# Single replacements in a minibinder against a VapC family toxin

The target was a bacterial VapC family toxin from a type II toxin-antitoxin system.

Target sequence: MYLLDTNIWLWMVEEPQRLSAEIATIVKNADNYPFFLSAISVWEVAKKVSLGKLGLSIPVRDWLDKATQDQFIHILPLSVNVSLESTILPGTFHKDPADQIIVATARHHNLTILTADNLIRTYPHVKTISNQSHSSYIPGP

Starting binder sequence: GGIYAFLVPQMLDMAARFKRMAAEGASVEELREELDRLKRLYRSNAEEIARSHPEFRDVLEEIARLMDAFEREVERRAQ

Predicted complex (target, then binder):
């Protein structure tokens, strides 16, 4: 089962040509539904639109409603356990709160992250499929 | 790109999944559930897509025809 990072979710909807062949195959296969999405990714899209840093094909409220429909997306909350884990991730991980929450969400739910982020890809304590390169996953703390 | 270019292929992928499930002997309940998922996605979006993106009208009509055929298939198996 798969957790989408924010950019993979955006590209899946807006620019599918940016997906690697491996990720494109995964997201086009209805047998993999639902894809999991952190609530923080919804916030990131809304925030970037509000700052004028992201343009969407339709107004943001309608876009979010259509792009999170439960036929293919299941939204995971920022629970107490995920919130705590995001602050105590094993090893070294960069300080971006959204990336910390996405990684903690995937660890807590034992999900593989589909990711375009090199810092998530190279973090050894979460399972990933990268848009460009091999996962560095090492099972354990 | 864009949301409508995303939603139409999703409906086609769900229709293709229904066909595979039916050919592989899925239960009437499983087929009904898959058909209902497709119908909800179609009914939520098809009018708006057809109005704003006329280039998708033919494929949306095909999806509607598939849903009608799938409904008859589910009814036939439920006898």
């Amino acid at each position: 089962m798969y957790l989408l990072d924010t950019n993979i979710w955006l590209w899946m909807v807006e620019e599918p040509q940016r997906l690697s062949a491996e990720i494109a195959t995964i997201v086009k296969n209805a047998d993999n539904y639902p894809f999991f999405l952190s609530a923080i990714s919804v916030w990131e899209v809304a925030k970037k639109v509000s700052l004028g840093k992201l343009g969407l094909s339709i107004p943001v409220r309608d876009w979010l409603d259509k792009a999170t429909q439960d036929q293919f997306i299941h939204i995971l909350p920022l629970s107490v356990n995920v919130s705590l884990e995001s602050t105590i991730l094993p090893g070294t991980f960069h300080k971006d709160p959204a990336d910390q929450i996405i990684v903690a969400t995937a660890r807590h739910h034992n999900l593989t992250i589909l990711t375009a982020d090199n810092l998530i890809r190279t973090y050894p304590h979460v399972k990933t499929i990268s848009n460009q390169s091999h996962s560095s996953y090492i099972p354990g703390p | 790109g864009g949301i409508y270019a995303f939603l139409v292929p999703q409906m086609l992928d769900m229709a293709a999944r229904f066909k595979r499930m039916a050919a592989e002997g899925a239960s009437v309940e499983e087929l009904r559930e898959e058909l209902d998922r497709l119908k909800r996605l179609y009914r939520s979006n098809a009018e708006e897509i057809a109005r704003s993106h006329p280039e998708f009208r033919d494929v949306l009509e095909e999806i509607a025809r598939l849903m009608d055929a799938f409904e008859r298939e589910v009814e036939r198996r439920a006898q």

All structures and outcomes described here were predicted by computation, and none was checked in the laboratory.

(1) With the starting design as the baseline, the first variant carried I3H. Ile3, in the binder's first helix, lay against target Val13, Ile58, Lys66 and Ala67, and its backbone hydrogen-bonded to target Ser57. The variant ranked far lower. It could not be placed reliably on the target, probably because a polar ring suited this largely nonpolar patch poorly.

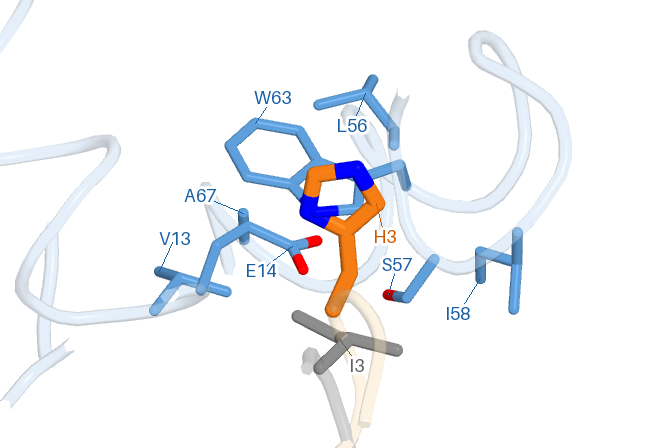
I3H laid onto the baseline pose, with the old side chain in gray, the new one in orange, and target residues including Val13, Ile58 and Ala67 in blue. Dashes in these pictures mark polar contacts in a single prediction; the text counts only contacts that most of the models share.

(2) Q10Y replaced a first-helix glutamine that hydrogen-bonded to target Tyr33. The ranking hardly moved, and the baseline was kept. Tyr10 rested against target Tyr33, Gln71 and Phe72 and hydrogen-bonded to the Gln71 backbone, while binder Tyr4 lost contact with target Ile58. These gains and losses may have offset each other.

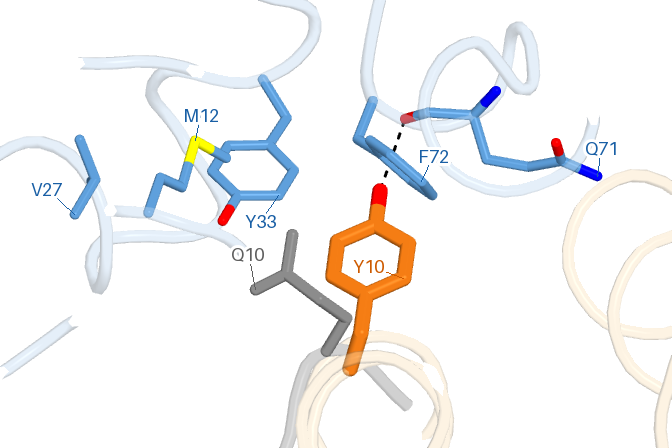
Q10Y beside target Tyr33, Gln71 and Phe72.

(3) G1S altered the binder's N-terminal loop residue, which only grazed target Glu14. This variant ranked about level with the baseline and was not retained. Ser1 made the same marginal contact, so its hydroxyl apparently added little.

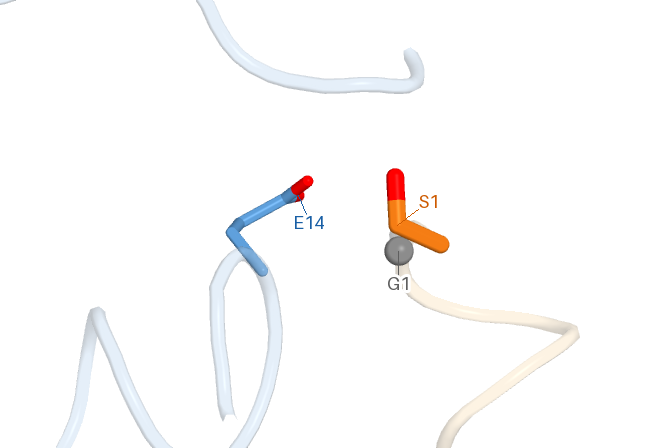
G1S with target Glu14.

(4) I3Y put tyrosine in place of the isoleucine seated among target Val13, Ile58, Lys66 and Ala67. The result ranked far below the baseline. No dependable binding arrangement emerged, suggesting that a large ring with a polar tip was hard to accommodate there.

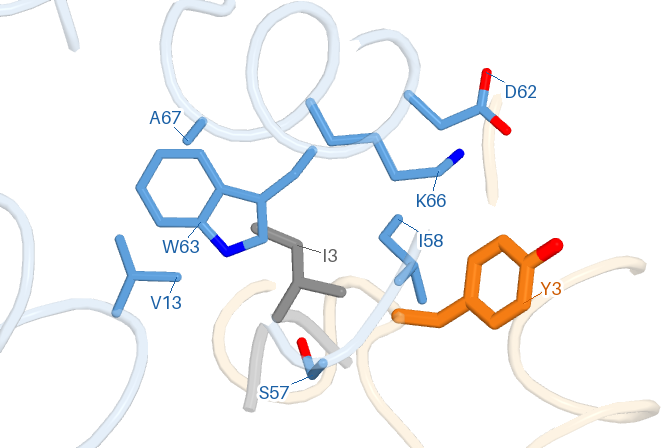
I3Y superimposed on the baseline pose, with target Val13, Ile58, Trp63, Lys66 and Ala67.

(5) G2Y changed the loop glycine whose backbone hydrogen-bonded to that of target Glu14. A much lower ranking followed, and the binder's position became uncertain. Glycine permits close backbone approaches and conformations that other residues disfavor, and tyrosine may have hindered either.

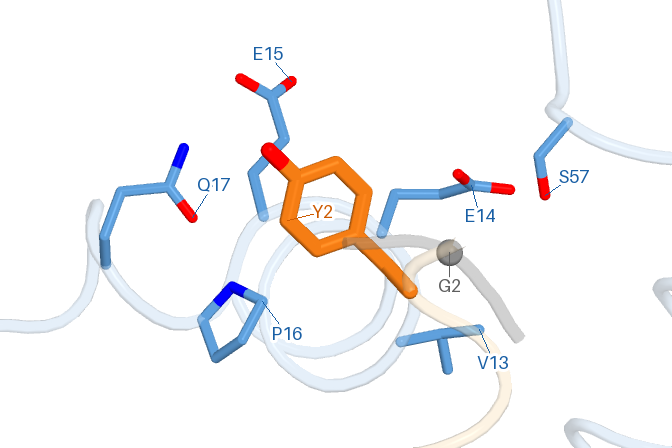
G2Y near target Val13, Glu14, Pro16 and Ser57.

(6) I3F exchanged the isoleucine on the target's Val13 and Ile58 patch for phenylalanine. It ranked lower, with no trustworthy model of the complex. The drop was smaller than with tyrosine, which suggested that the ring's shape carried one penalty and the hydroxyl another.

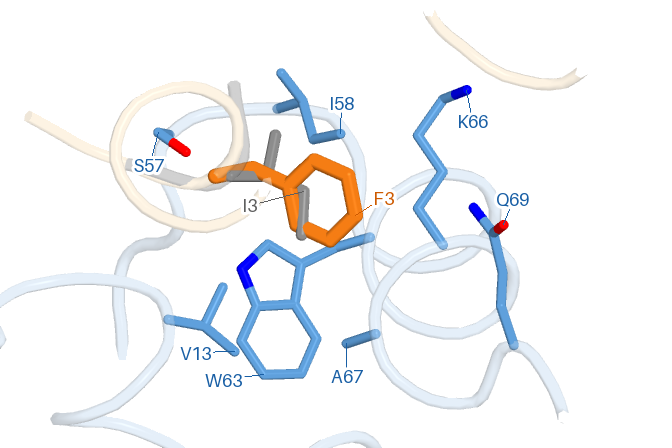
I3F among target Val13, Ile58, Trp63, Lys66 and Ala67.

(7) F6T replaced a first-helix phenylalanine that contacted target Met12, Val13 and Phe72. The variant ranked below the baseline. Its contacts could not be assigned with confidence, but small, polar threonine probably failed to cover the hydrophobic surface that the ring had buried.

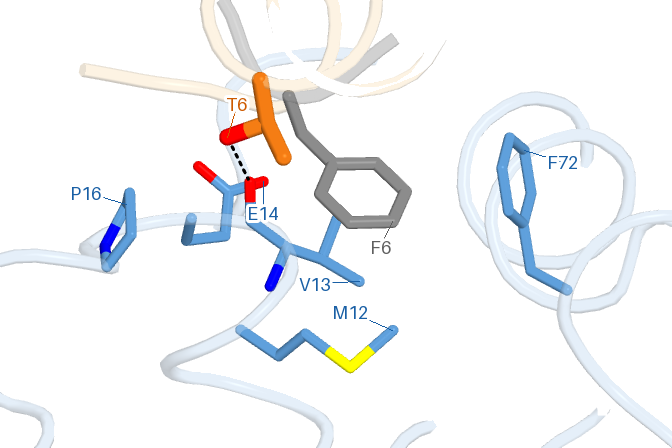
F6T facing target Met12, Val13 and Phe72.

(8) I3Q introduced glutamine where isoleucine had touched target Val13, Ile58, Lys66 and Ala67. This replacement ranked far lower and left the binding geometry unresolved. Because glutamine is flexible and has no ring, the result pointed to the cost of burying polar atoms at this site.

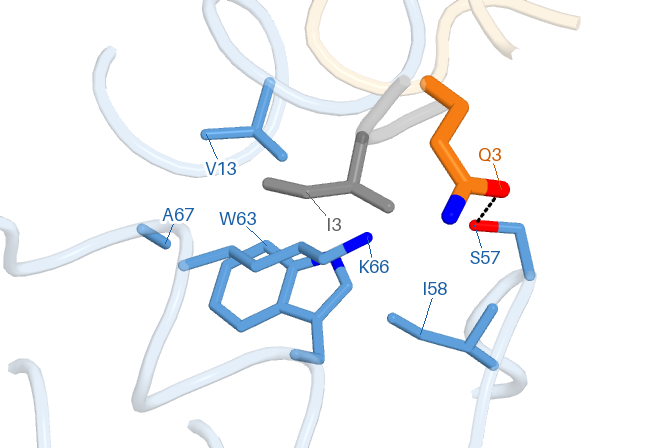
I3Q with target Val13, Ser57, Ile58, Lys66 and Ala67.

(9) S52E changed a serine in the binder's second helix that had no consistent contact with the target. The ranking was essentially unchanged, and the baseline stood. Glu52 likewise found no lasting partner, so its charge was presumably too distant to matter.

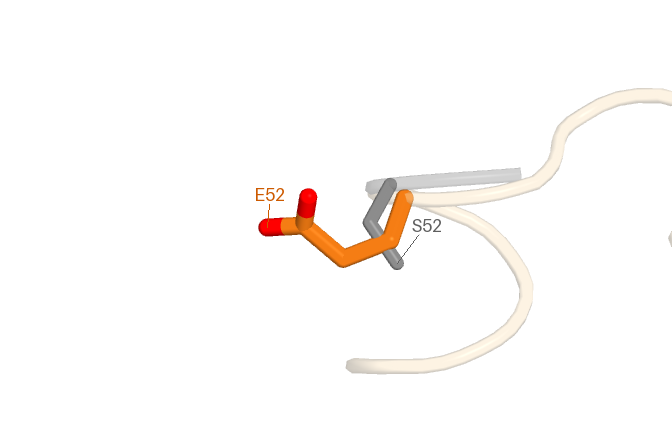
S52E, with no target residue near enough to be shown.

(10) E48Q neutralized a second-helix glutamate that formed a salt bridge with target Lys66. The variant ranked about the same and was not carried forward. Gln48 made no persistent target contact, implying that the bridge had contributed little, as is common for ion pairs exposed to water.

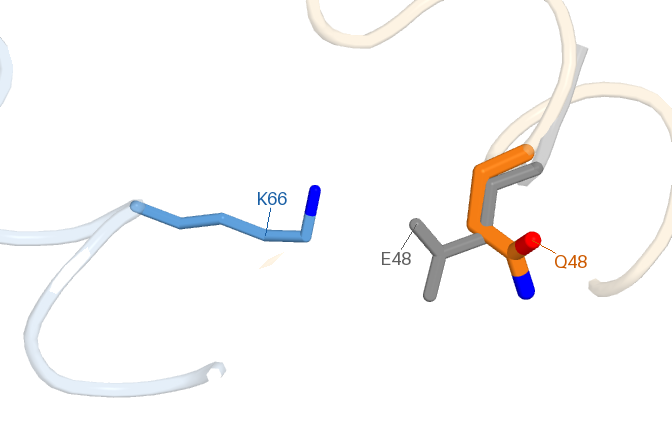
E48Q and target Lys66.

(11) I3L substituted an isomer for the isoleucine nestled against target Val13, Ile58, Lys66 and Ala67. Leucine ranked lower, and no reliable pose was obtained. It has the same size and similar hydrophobicity but branches one carbon farther from the backbone, so the site seemed to select for shape as well as nonpolar character.

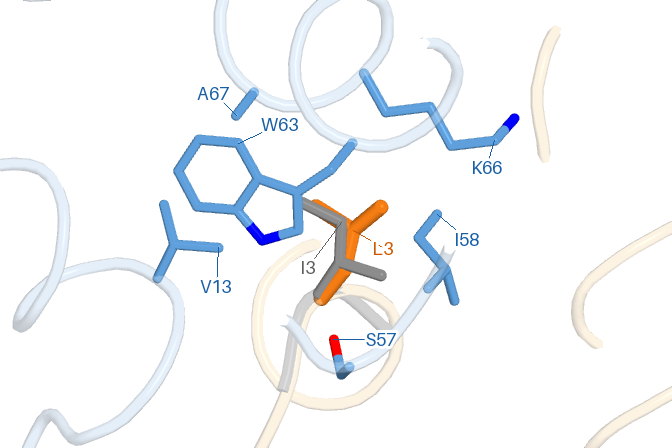
I3L beside target Val13, Ile58, Trp63 and Ala67.

(12) L7G removed a first-helix side chain that leaned on target Lys66 and Phe72. The design ranked lower, and its placement on the target was doubtful. Lost nonpolar packing was a likely cause, although glycine may also have destabilized the helix.

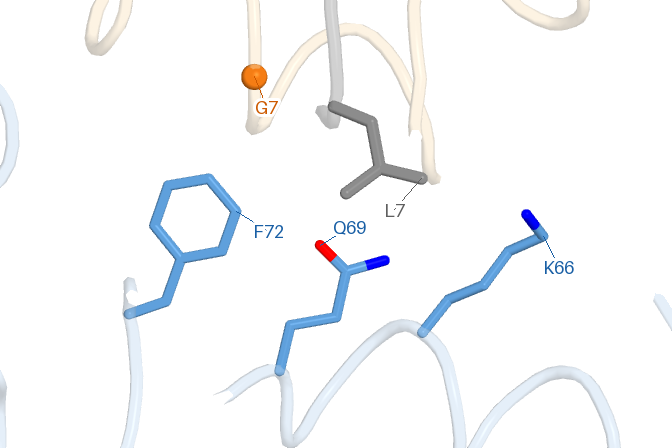
L7G with target Lys66, Gln69 and Phe72.

(13) L7H placed histidine at the same position, where leucine had met target Lys66 and Phe72. This variant ranked far lower and gave no well-defined complex. Since it fared worse than glycine, burying a polar ring here may have cost more than leaving a gap.

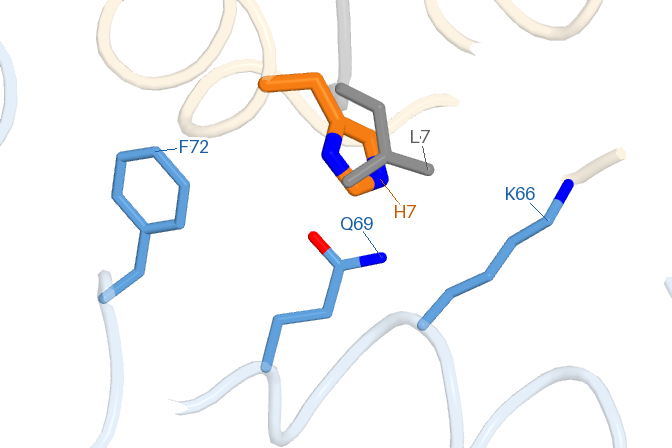
L7H near target Lys66, Gln69 and Phe72.

(14) E48F replaced the glutamate paired with target Lys66 by phenylalanine. It ranked below the baseline, with no convincing bound arrangement. Glutamine had given up the same salt bridge without penalty, so the bulky hydrophobic ring was the more plausible cause.

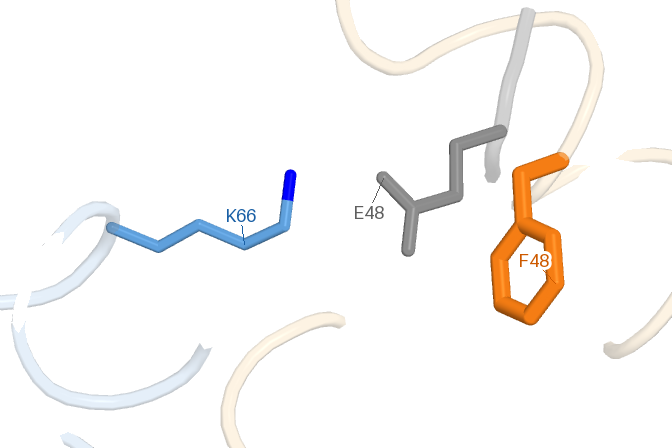
E48F alongside target Lys66.

(15) F6V put valine in place of the ring that covered target Met12, Val13 and Phe72. The ranking was lower, and the binder could not be positioned with confidence. Nonpolar valine fared much like threonine, suggesting that hydrophobicity alone was insufficient and that a short, branched side chain lacked the necessary reach.

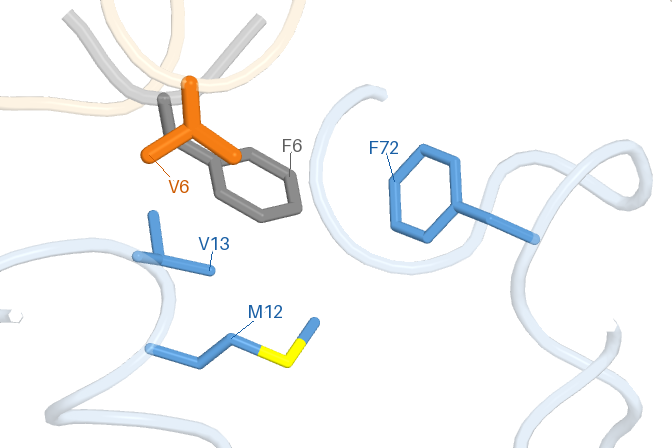
F6V opposite target Met12, Val13 and Phe72.

(16) P9E replaced a first-helix proline that had no regular contact with the target. The variant ranked far higher and became the baseline. Glu9 formed a salt bridge with target Lys28, and binder Asp13 gained one with the same lysine. Binder Gly2 also gained a backbone-to-backbone hydrogen bond with target Val13, and binder Gln10 settled against target Phe72. The charge pairing probably helped. Proline cannot donate a helical hydrogen bond, so its removal may also have let the helix seat more evenly, but this variant did not separate the two effects.

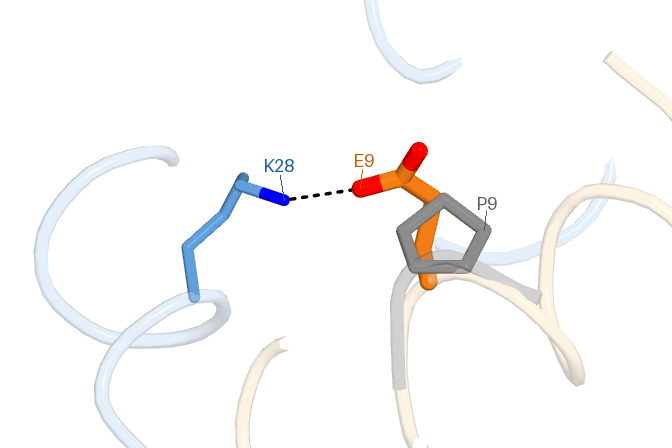
P9E with target Lys28.

(17) D13L, made on the baseline carrying Glu9, replaced the first-helix aspartate that lay against target Lys28 and formed a salt bridge with it. It ranked higher and was retained. Leu13 lost the ion pair but stayed in contact with Lys28. Leucine may have suited the lysine's hydrocarbon stem while Glu9 satisfied its charge, and it also favors a helix more than aspartate does.

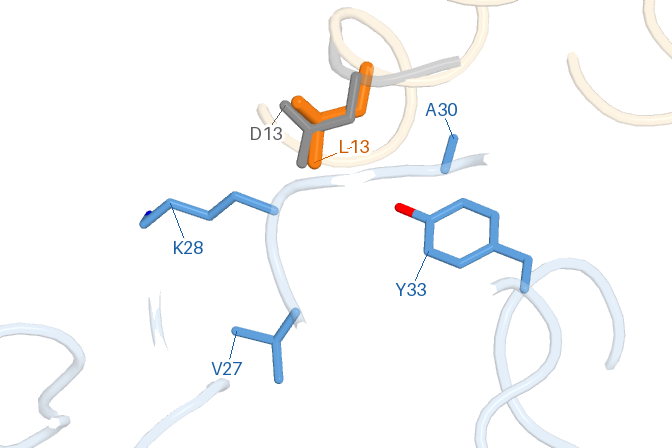
D13L among target Val27, Lys28, Ala30 and Tyr33.

The best design overall combined P9E and D13L. It ranked far higher than the starting design, and its interface was predicted with confidence.

Final binder sequence: GGIYAFLVEQMLLMAARFKRMAAEGASVEELREELDRLKRLYRSNAEEIARSHPEFRDVLEEIARLMDAFEREVERRAQ

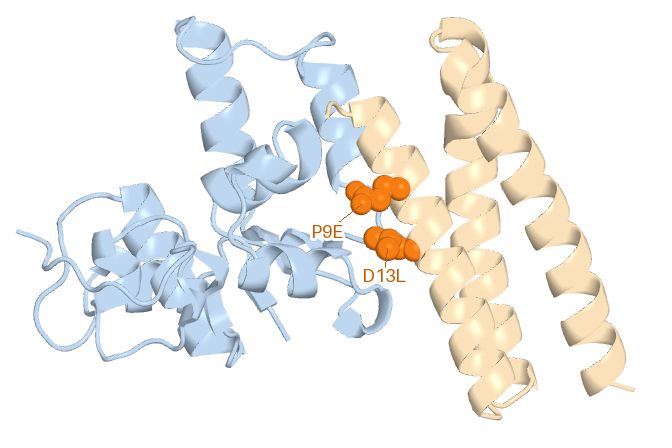
The whole final complex, with the target in pale blue, the binder in pale orange, and the side chains introduced by P9E and D13L as orange spheres.

The predictions favored an interface carried mainly by the binder's first helix. Its hydrophobic center comprised Ile3 against target Val13, Ile58, Lys66 and Ala67, Phe6 over target Met12, Val13 and Phe72, and Leu7 against target Lys66 and Phe72. Just before the helix, Gly2 hydrogen-bonded to the target backbone, at Val13 in the final model. Around target Lys28, the preferred combination was an acidic side chain at binder position 9 and a nonpolar one at position 13.

In the final model, binder Arg17 and Arg20 also paired with target Asp31, and binder Arg40 with target Asp70, while binder Met14, Arg37, Leu41 and Asn45 contacted the target loop from Gln69 to Phe72. These positions were not varied, so their importance remained unknown. Binder positions 1 and 52 tolerated the replacements tried, position 10 accepted tyrosine, and position 48 accepted glutamine.

The predictions disfavored polar side chains at binder positions 3 and 7 and a bulky residue at position 2 most strongly. They also disfavored differently shaped hydrophobic residues at position 3, short side chains at 6, glycine at 7, proline at 9 and phenylalanine at 48. Overall, they favored closely fitted nonpolar side chains on an uninterrupted helix, with a negative charge facing target Lys28.